Minibinder variants against a nuclear transport factor 2 family protein

The target was a nuclear transport factor 2 family protein from Actinomycetes.

Target sequence: MSGTWPGDRQQIVDVVARYCRSIDRRDFALLRTCYHPDATEHHTGFSGSVDEYVDWLRLALSRYAGTHHMLGQQLVDIDGDVARCESYGTATHWVGSNSDPKWDYTTGFRYVDRMERRDGHWRIAERIAVRDFSRSDAGRFRAKEGAGPSGSAAADDPLYHLPGWPPAARAEKGSR

Starting binder sequence: MTEEERRMTPVEYYRKLNRERRERKDAEFYEIFHDNEEAMELYEKVMNGEATDEELKEFAEKYPEAYDLAVEFYLEMYEV

Predicted complex (target, then binder):
């Protein structure tokens, strides 16, 4: 549907979803598209520019075998070219090799985002990532390897190798 | 929020809050680590991502209170 353009709310919520994908796939080029160049990021243990945040993320994500960020309800208040987006979610982190369940944990978070529309594109201008709770489960995360397709925090994830995507006709029209 | 805090940039403000939170934990850290060089060495390896599985097991068995605090600080430092 090349003639359909998402409304402002849908664009805003898609930015937050692409952010979550970027973390879980460690796709820092995608991450940067979620932010305006002058944006700031703030949460437990970090506050700074997008460039500083990417540097911090490379280090922080290296500590995990994987992460899984799942979004819940989102509340968007739009006023012209400025919006506030509150996103609820959970982020599960696992180390993979450590037998102690204390190292595998889930955070209940909220992203409180000031979004700005610039040159036709909504992006994060300021992000405050709030930790509402964190918990480790008494159980253990199973190894991701097993029967069926496995996920990856890298370019070999099935997201990047989906048969039939992109469709041949649309791929021929332009670069993606 | 104080008048001084209102004059800060958001980056300055949140870095101040992060620093103050860490400072409030300093007394607990000191009490647990100040006289225990081995626990401190293990803690530093954990925070730098250099601890082996054997070292993590040793840390938890020998110094369970220090190990629990190290896990807490790690989760706060690297929460994404």

All structures and binding effects described here were computed, not measured.

Trial 1. With methionine in place of Tyr74 and valine in place of Tyr78, predicted affinity decreased relative to the starting design, which remained the incumbent. Met74 kept the tyrosine's packing partners, but Val78 gave up the target's Leu59 and Arg63 while gaining Tyr105 and His93. Losing the long, hydrogen-bonding side chain at position 78 may have been the cost.

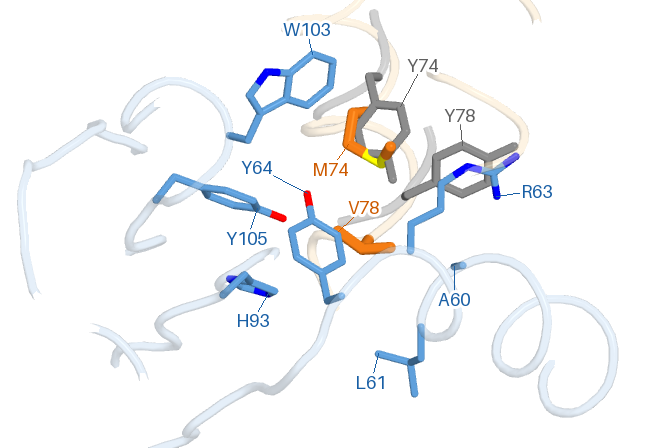
Valine in place of Tyr78 and methionine in place of Tyr74, with old side chains gray, new ones orange, and target residues including Arg63, Tyr64 and Trp103 blue. Only one of the repeated predictions is pictured each time, with dashes for its possible hydrogen bonds; a bond that most other predictions lack is treated as absent in the text.

Trial 2. Leucine in place of Pro10 and arginine in place of Tyr67 left predicted affinity about the same, and neither was kept. Arg67 traded hydrogen bonds with the target's Asp100 and Trp103 for one to the backbone of Lys102, while Leu10 added contact with target His42. Gains and losses may have cancelled.

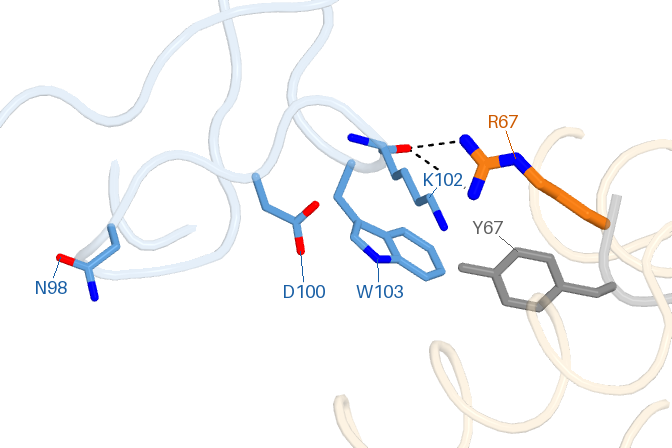
Arginine in place of Tyr67, with target Asp100, Lys102 and Trp103.

Trial 3. A variant with phenylalanine in place of Arg15 and tryptophan in place of Tyr74 was expected to be a stronger binder and became the incumbent. Trp74 still touched the target's Trp103 and lay against Leu59 and Ala60 instead of Arg63. Phe15 made no lasting contact, forfeiting a salt bridge to target Glu52, so the larger ring at position 74 was the likelier source of the gain.

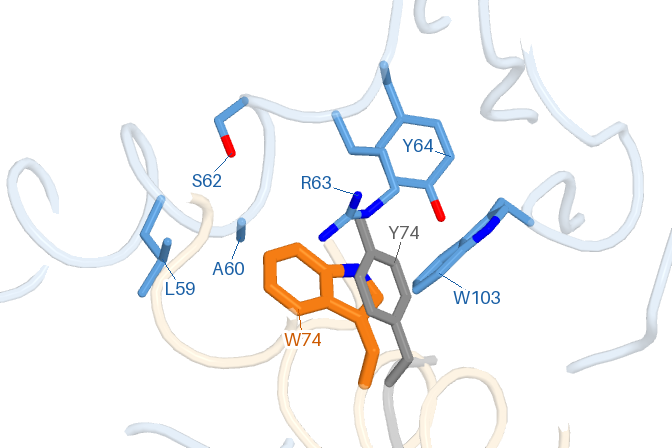
Tryptophan in place of Tyr74, with target Leu59, Ala60, Arg63 and Trp103.

Trial 4. Phenylalanine in place of Trp74 and proline in place of Glu79 decreased predicted affinity sharply. No reliable bound structure emerged. In the incumbent, Glu79 paired with the target's Arg131 and hydrogen-bonded to Ser134; proline's side chain can do neither, and phenylalanine offers less surface than tryptophan.

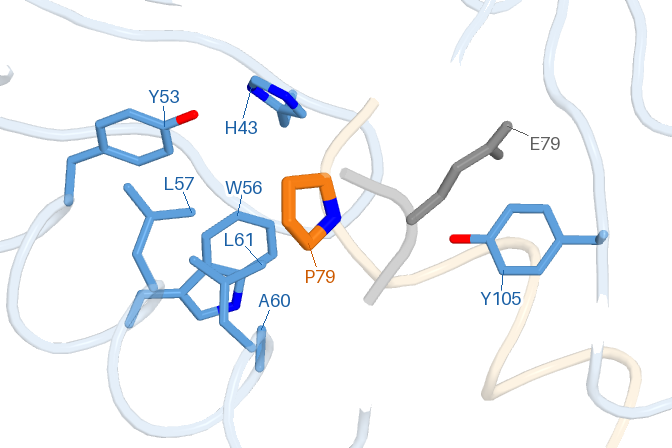
Proline in place of Glu79, with target His43, Trp56 and Tyr105.

Trial 5. With phenylalanine in place of Asp53 and lysine in place of Glu76, the design was expected to be a much weaker binder. Its position on the target was uncertain. Possible causes were the loss of Asp53's hydrogen bond to target Ser99 and a new positive charge near target Arg131.

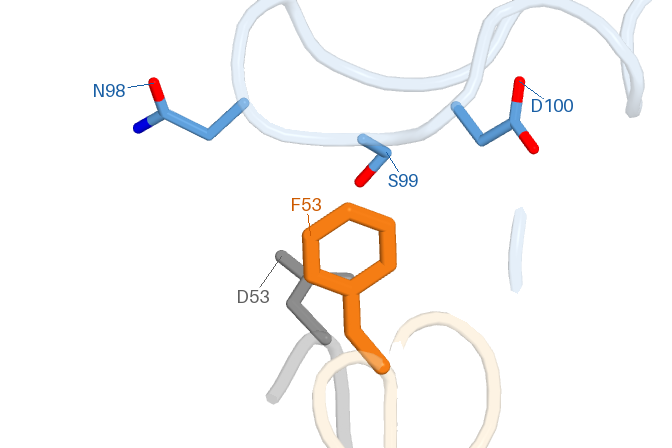
Phenylalanine in place of Asp53, overlaid on the incumbent's pose, with target Asn98, Ser99 and Asp100.

Trial 6. Tryptophan in place of Val71 and leucine in place of Val80 brought a large decrease in predicted affinity. The complex could not be modelled with confidence. Val71 had rested against the target's Lys102 and Trp103, and Val80 against Trp56, Leu57 and Leu61, so one or both sites may have lacked room for more bulk.

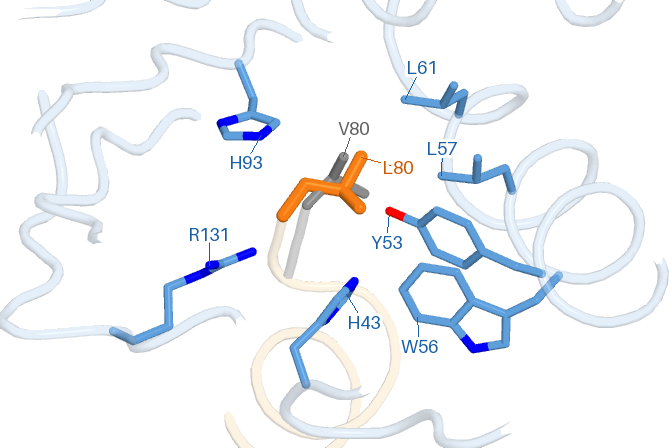
Leucine in place of Val80, with target Trp56, Leu57 and Leu61.

Trial 7. The binder received threonine in place of Tyr14 and glutamine in place of Glu76, and predicted affinity decreased. Neither residue at position 14 engaged the target steadily. Gln76 lost a glancing contact with target Arg131, perhaps for want of a negative charge, and hydrogen bonds to target Arg63 and Asp100 disappeared elsewhere.

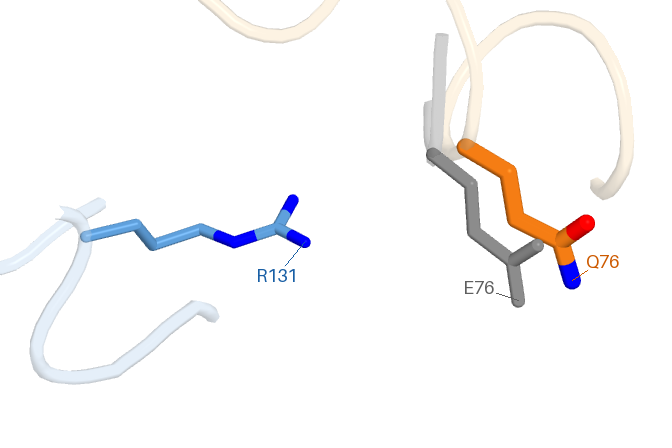
Glutamine in place of Glu76, with target Arg131.

Trial 8. Tyrosine in place of Trp74 and tryptophan in place of Glu79 gave what was expected to be a weaker binder. Trp79 spread across the target's strands, touching His43, Phe109 and Val130 among others, but the salt bridge to Arg131 was gone. Tyr74 lacked the tryptophan's packing against target Leu59 and Ala60. The added contacts apparently did not repay these losses.

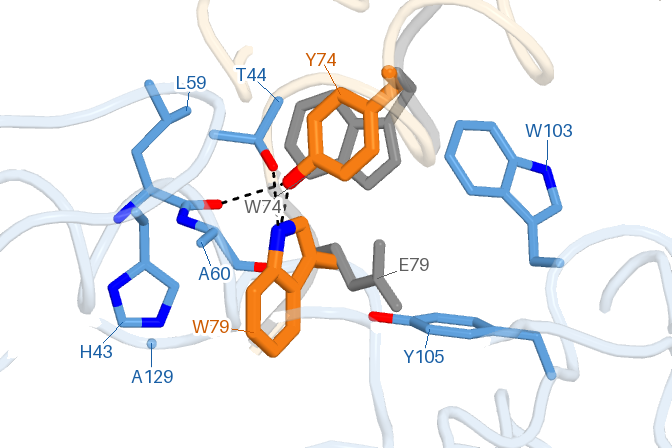
Tryptophan in place of Glu79 and tyrosine in place of Trp74, with target His43, Leu59, Trp103 and Tyr105.

Trial 9. With methionine in place of Pro10 and tryptophan in place of Val71, predicted affinity decreased greatly. No dependable binding arrangement was found. Pro10 had no lasting contact to lose, and Trp71 was shared with trial 6, which suggested crowding at the target's Lys102 and Trp103.

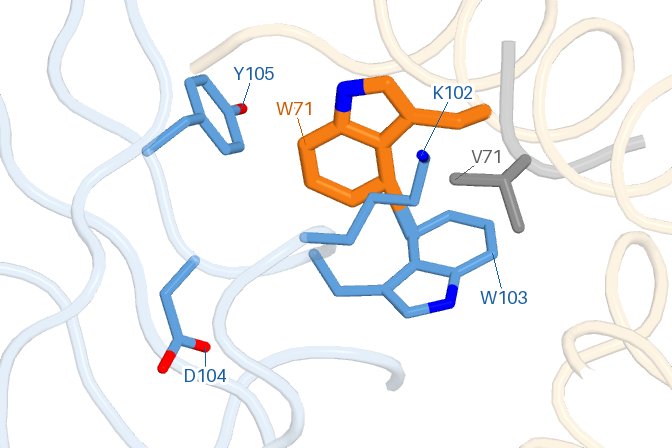
Tryptophan in place of Val71, with target Lys102, Trp103 and Tyr105.

Trial 10. A design carrying tyrosine in place of Met47 and valine in place of Tyr67 was expected to be a far weaker binder. It could not be placed reliably. Valine's side chain cannot reproduce Tyr67's hydrogen bonds to the target's Asp100 and Trp103, although enlarging Met47, which had grazed target Leu59, may also have mattered.

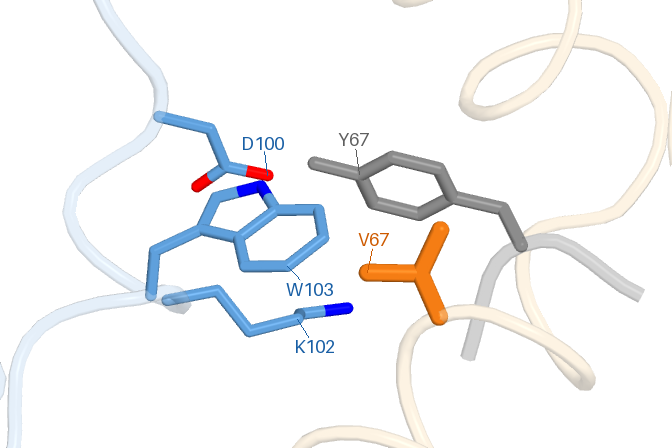
Valine in place of Tyr67, overlaid on the incumbent's pose, with target Asp100, Lys102 and Trp103.

Trial 11. Valine in place of Lys57 and serine in place of Val71 decreased predicted affinity steeply. The bound structure was again uncertain. Lys57 had only brushed the target's Asn98, so the more plausible cause was that a small, polar serine could not match valine's packing against target Lys102 and Trp103.

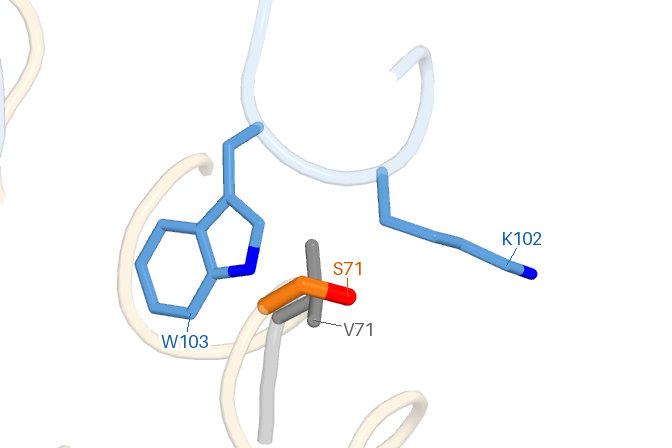
Serine in place of Val71, with target Lys102 and Trp103.

Trial 12. Asparagine in place of Pro10 and lysine in place of Glu79 led to a large decrease in predicted affinity. Position 10 still made no steady contact. Lys79 set a positive charge beside the target's Arg131, probably turning an attraction into a repulsion, and hydrogen bonds to target Ser134, Arg63 and Asp100 were lost.

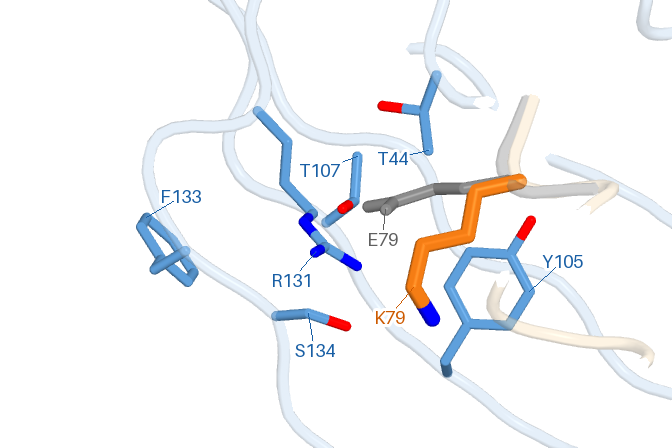
Lysine in place of Glu79, with target Tyr105, Arg131 and Ser134.

Trial 13. With serine in place of Tyr67 and aspartate in place of Glu79, the variant was expected to be a weaker binder. Asp79 preserved the salt bridge to the target's Arg131 and hydrogen-bonded to Tyr105 and Thr107. Ser67 bonded to target Lys102 but let go of Asp100 and Trp103, making it the more suspect replacement.

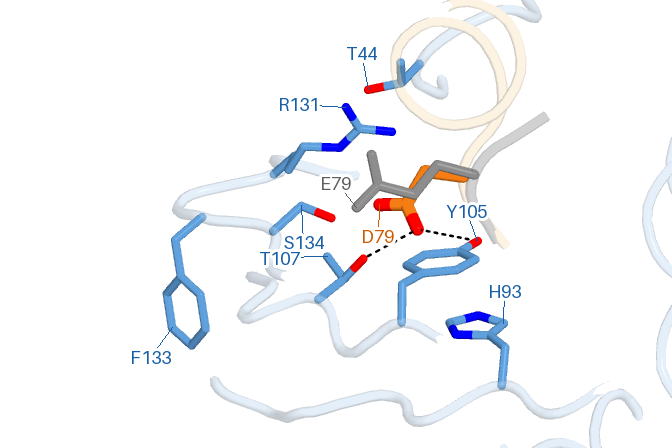
Aspartate in place of Glu79, with target Tyr105, Thr107 and Arg131.

Trial 14. Arginine in place of Phe15 and serine in place of Glu79 increased predicted affinity greatly, and this design became the incumbent. The restored Arg15 regained its salt bridge to the target's Glu52 and its hydrogen bond to the backbone of Ser47. Nearby, binder Val11 settled against target Thr40 and Gly48. Ser79 made only light contacts, which pointed to arginine as the main contributor, though neither replacement was tested alone.

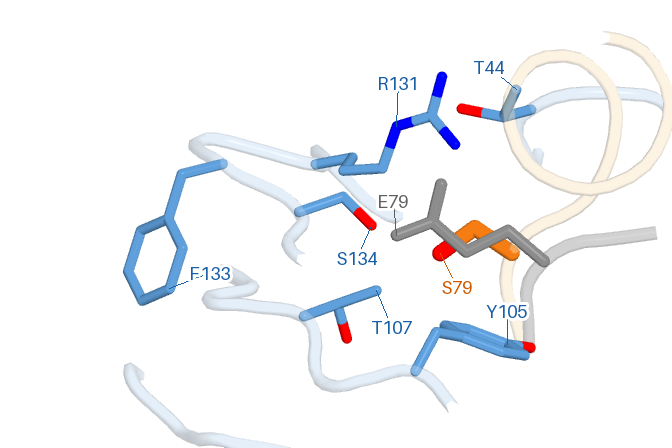
Serine in place of Glu79, with target Thr44, Tyr105 and Arg131.

Trial 15. With methionine in place of Arg15 and lysine in place of Val80, predicted affinity decreased sharply. No trustworthy complex was obtained. Methionine cannot form the salt bridge to target Glu52, and a charged lysine probably suited the target's nonpolar Trp56, Leu57 and Leu61 poorly.

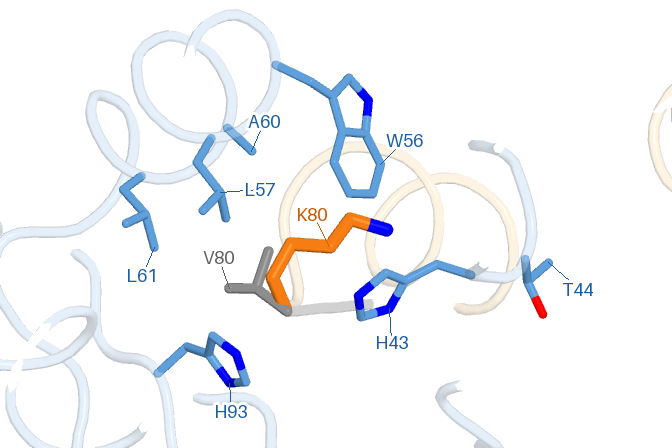
Lysine in place of Val80, with target Trp56, Leu57 and Leu61.

Trial 16. A variant with arginine in place of Ile32 and isoleucine in place of Leu75 was expected to be a stronger binder, and both replacements were carried forward. Ile75 kept leucine's contact with the target's Tyr105 and its backbone hydrogen bond to Arg131, and also reached Trp103. Position 32 had no steady contact before or after, so the differently branched side chain at position 75 may have supplied the gain.

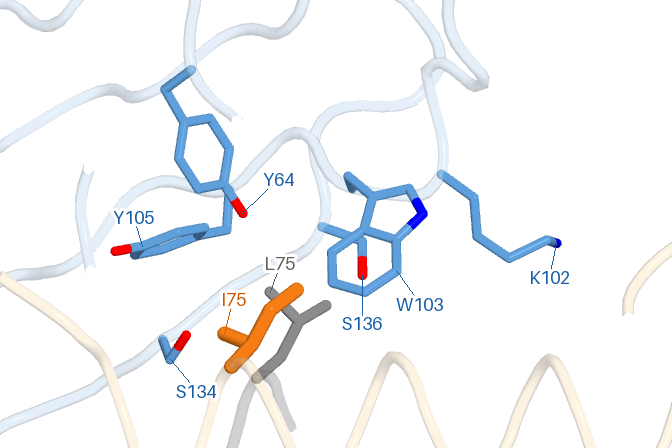
Isoleucine in place of Leu75, with target Trp103 and Tyr105.

Trial 17. Glutamine in place of Pro10 and lysine in place of Tyr67 produced a large decrease in predicted affinity. Gln10 touched target His42, and Lys67 formed a salt bridge with target Asp100 but lacked the tyrosine's packing and its hydrogen bond to Trp103. Binder Glu3 also came near the like-charged target Glu126. Since arginine at position 67 had been tolerated in trial 2, losing the tyrosine was at most a partial explanation.

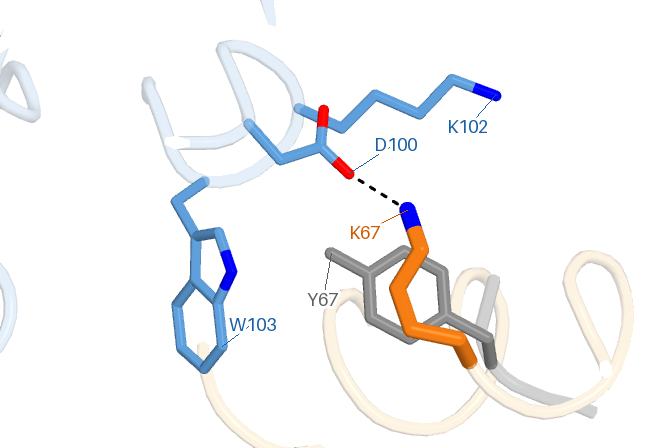
Lysine in place of Tyr67, with target Asp100, Lys102 and Trp103.

Trial 18. With leucine in place of Ala51 and proline in place of Asp68, predicted affinity was essentially unchanged, and the incumbent stayed. Pro68 still lay against the target's Lys102 without the salt bridge, while the backbone of Leu51 hydrogen-bonded to target Arg63. The bridge may have been dispensable, or its loss offset.

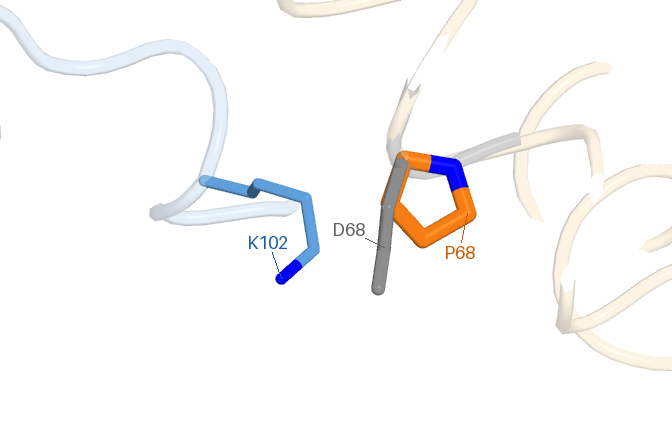
Proline in place of Asp68, with target Lys102.

The best design was that of trial 16. It differed from the start by arginine in place of Ile32, tryptophan in place of Tyr74, isoleucine in place of Leu75 and serine in place of Glu79. Its interface was modelled with confidence, and it was expected to be a far stronger binder than the start.

Final binder sequence: MTEEERRMTPVEYYRKLNRERRERKDAEFYERFHDNEEAMELYEKVMNGEATDEELKEFAEKYPEAYDLAVEFWIEMYSV

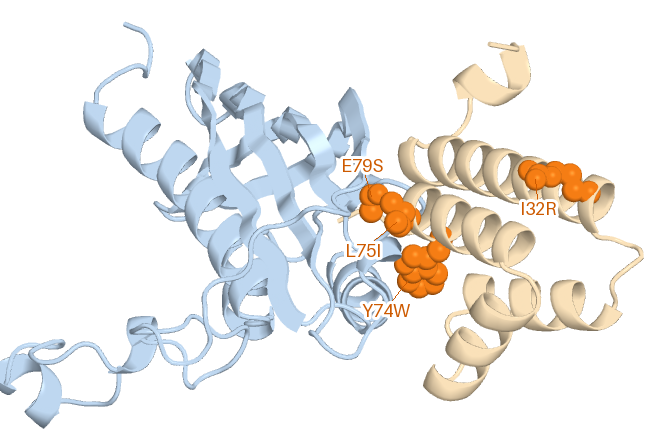
The whole final complex, with the target pale blue, the binder pale orange and side chains that differ from the start as orange spheres.

The predictions favored an interface carried mainly by the binder's last helix and tail, although paired replacements left each position's role an inference. Nonpolar side chains of the right size suited it best: valine at 71 against target Lys102 and Trp103, tryptophan at 74 against Leu59, Ala60 and Trp103, isoleucine at 75 against Trp103 and Tyr105, and valine at 80 against Trp56, Leu57 and Leu61. They also favored tyrosines at 67 and 78, and a small polar serine at 79 beside target Arg131. On the binder's second helix, they favored Arg15 paired with target Glu52, with Val11 packed nearby.

The predictions argued against bulky or polar residues at binder position 71, larger or charged ones at 80, short side chains at 67 and 78, proline or tryptophan at 79, and positive charge at 76 or 79, near the target's Arg131.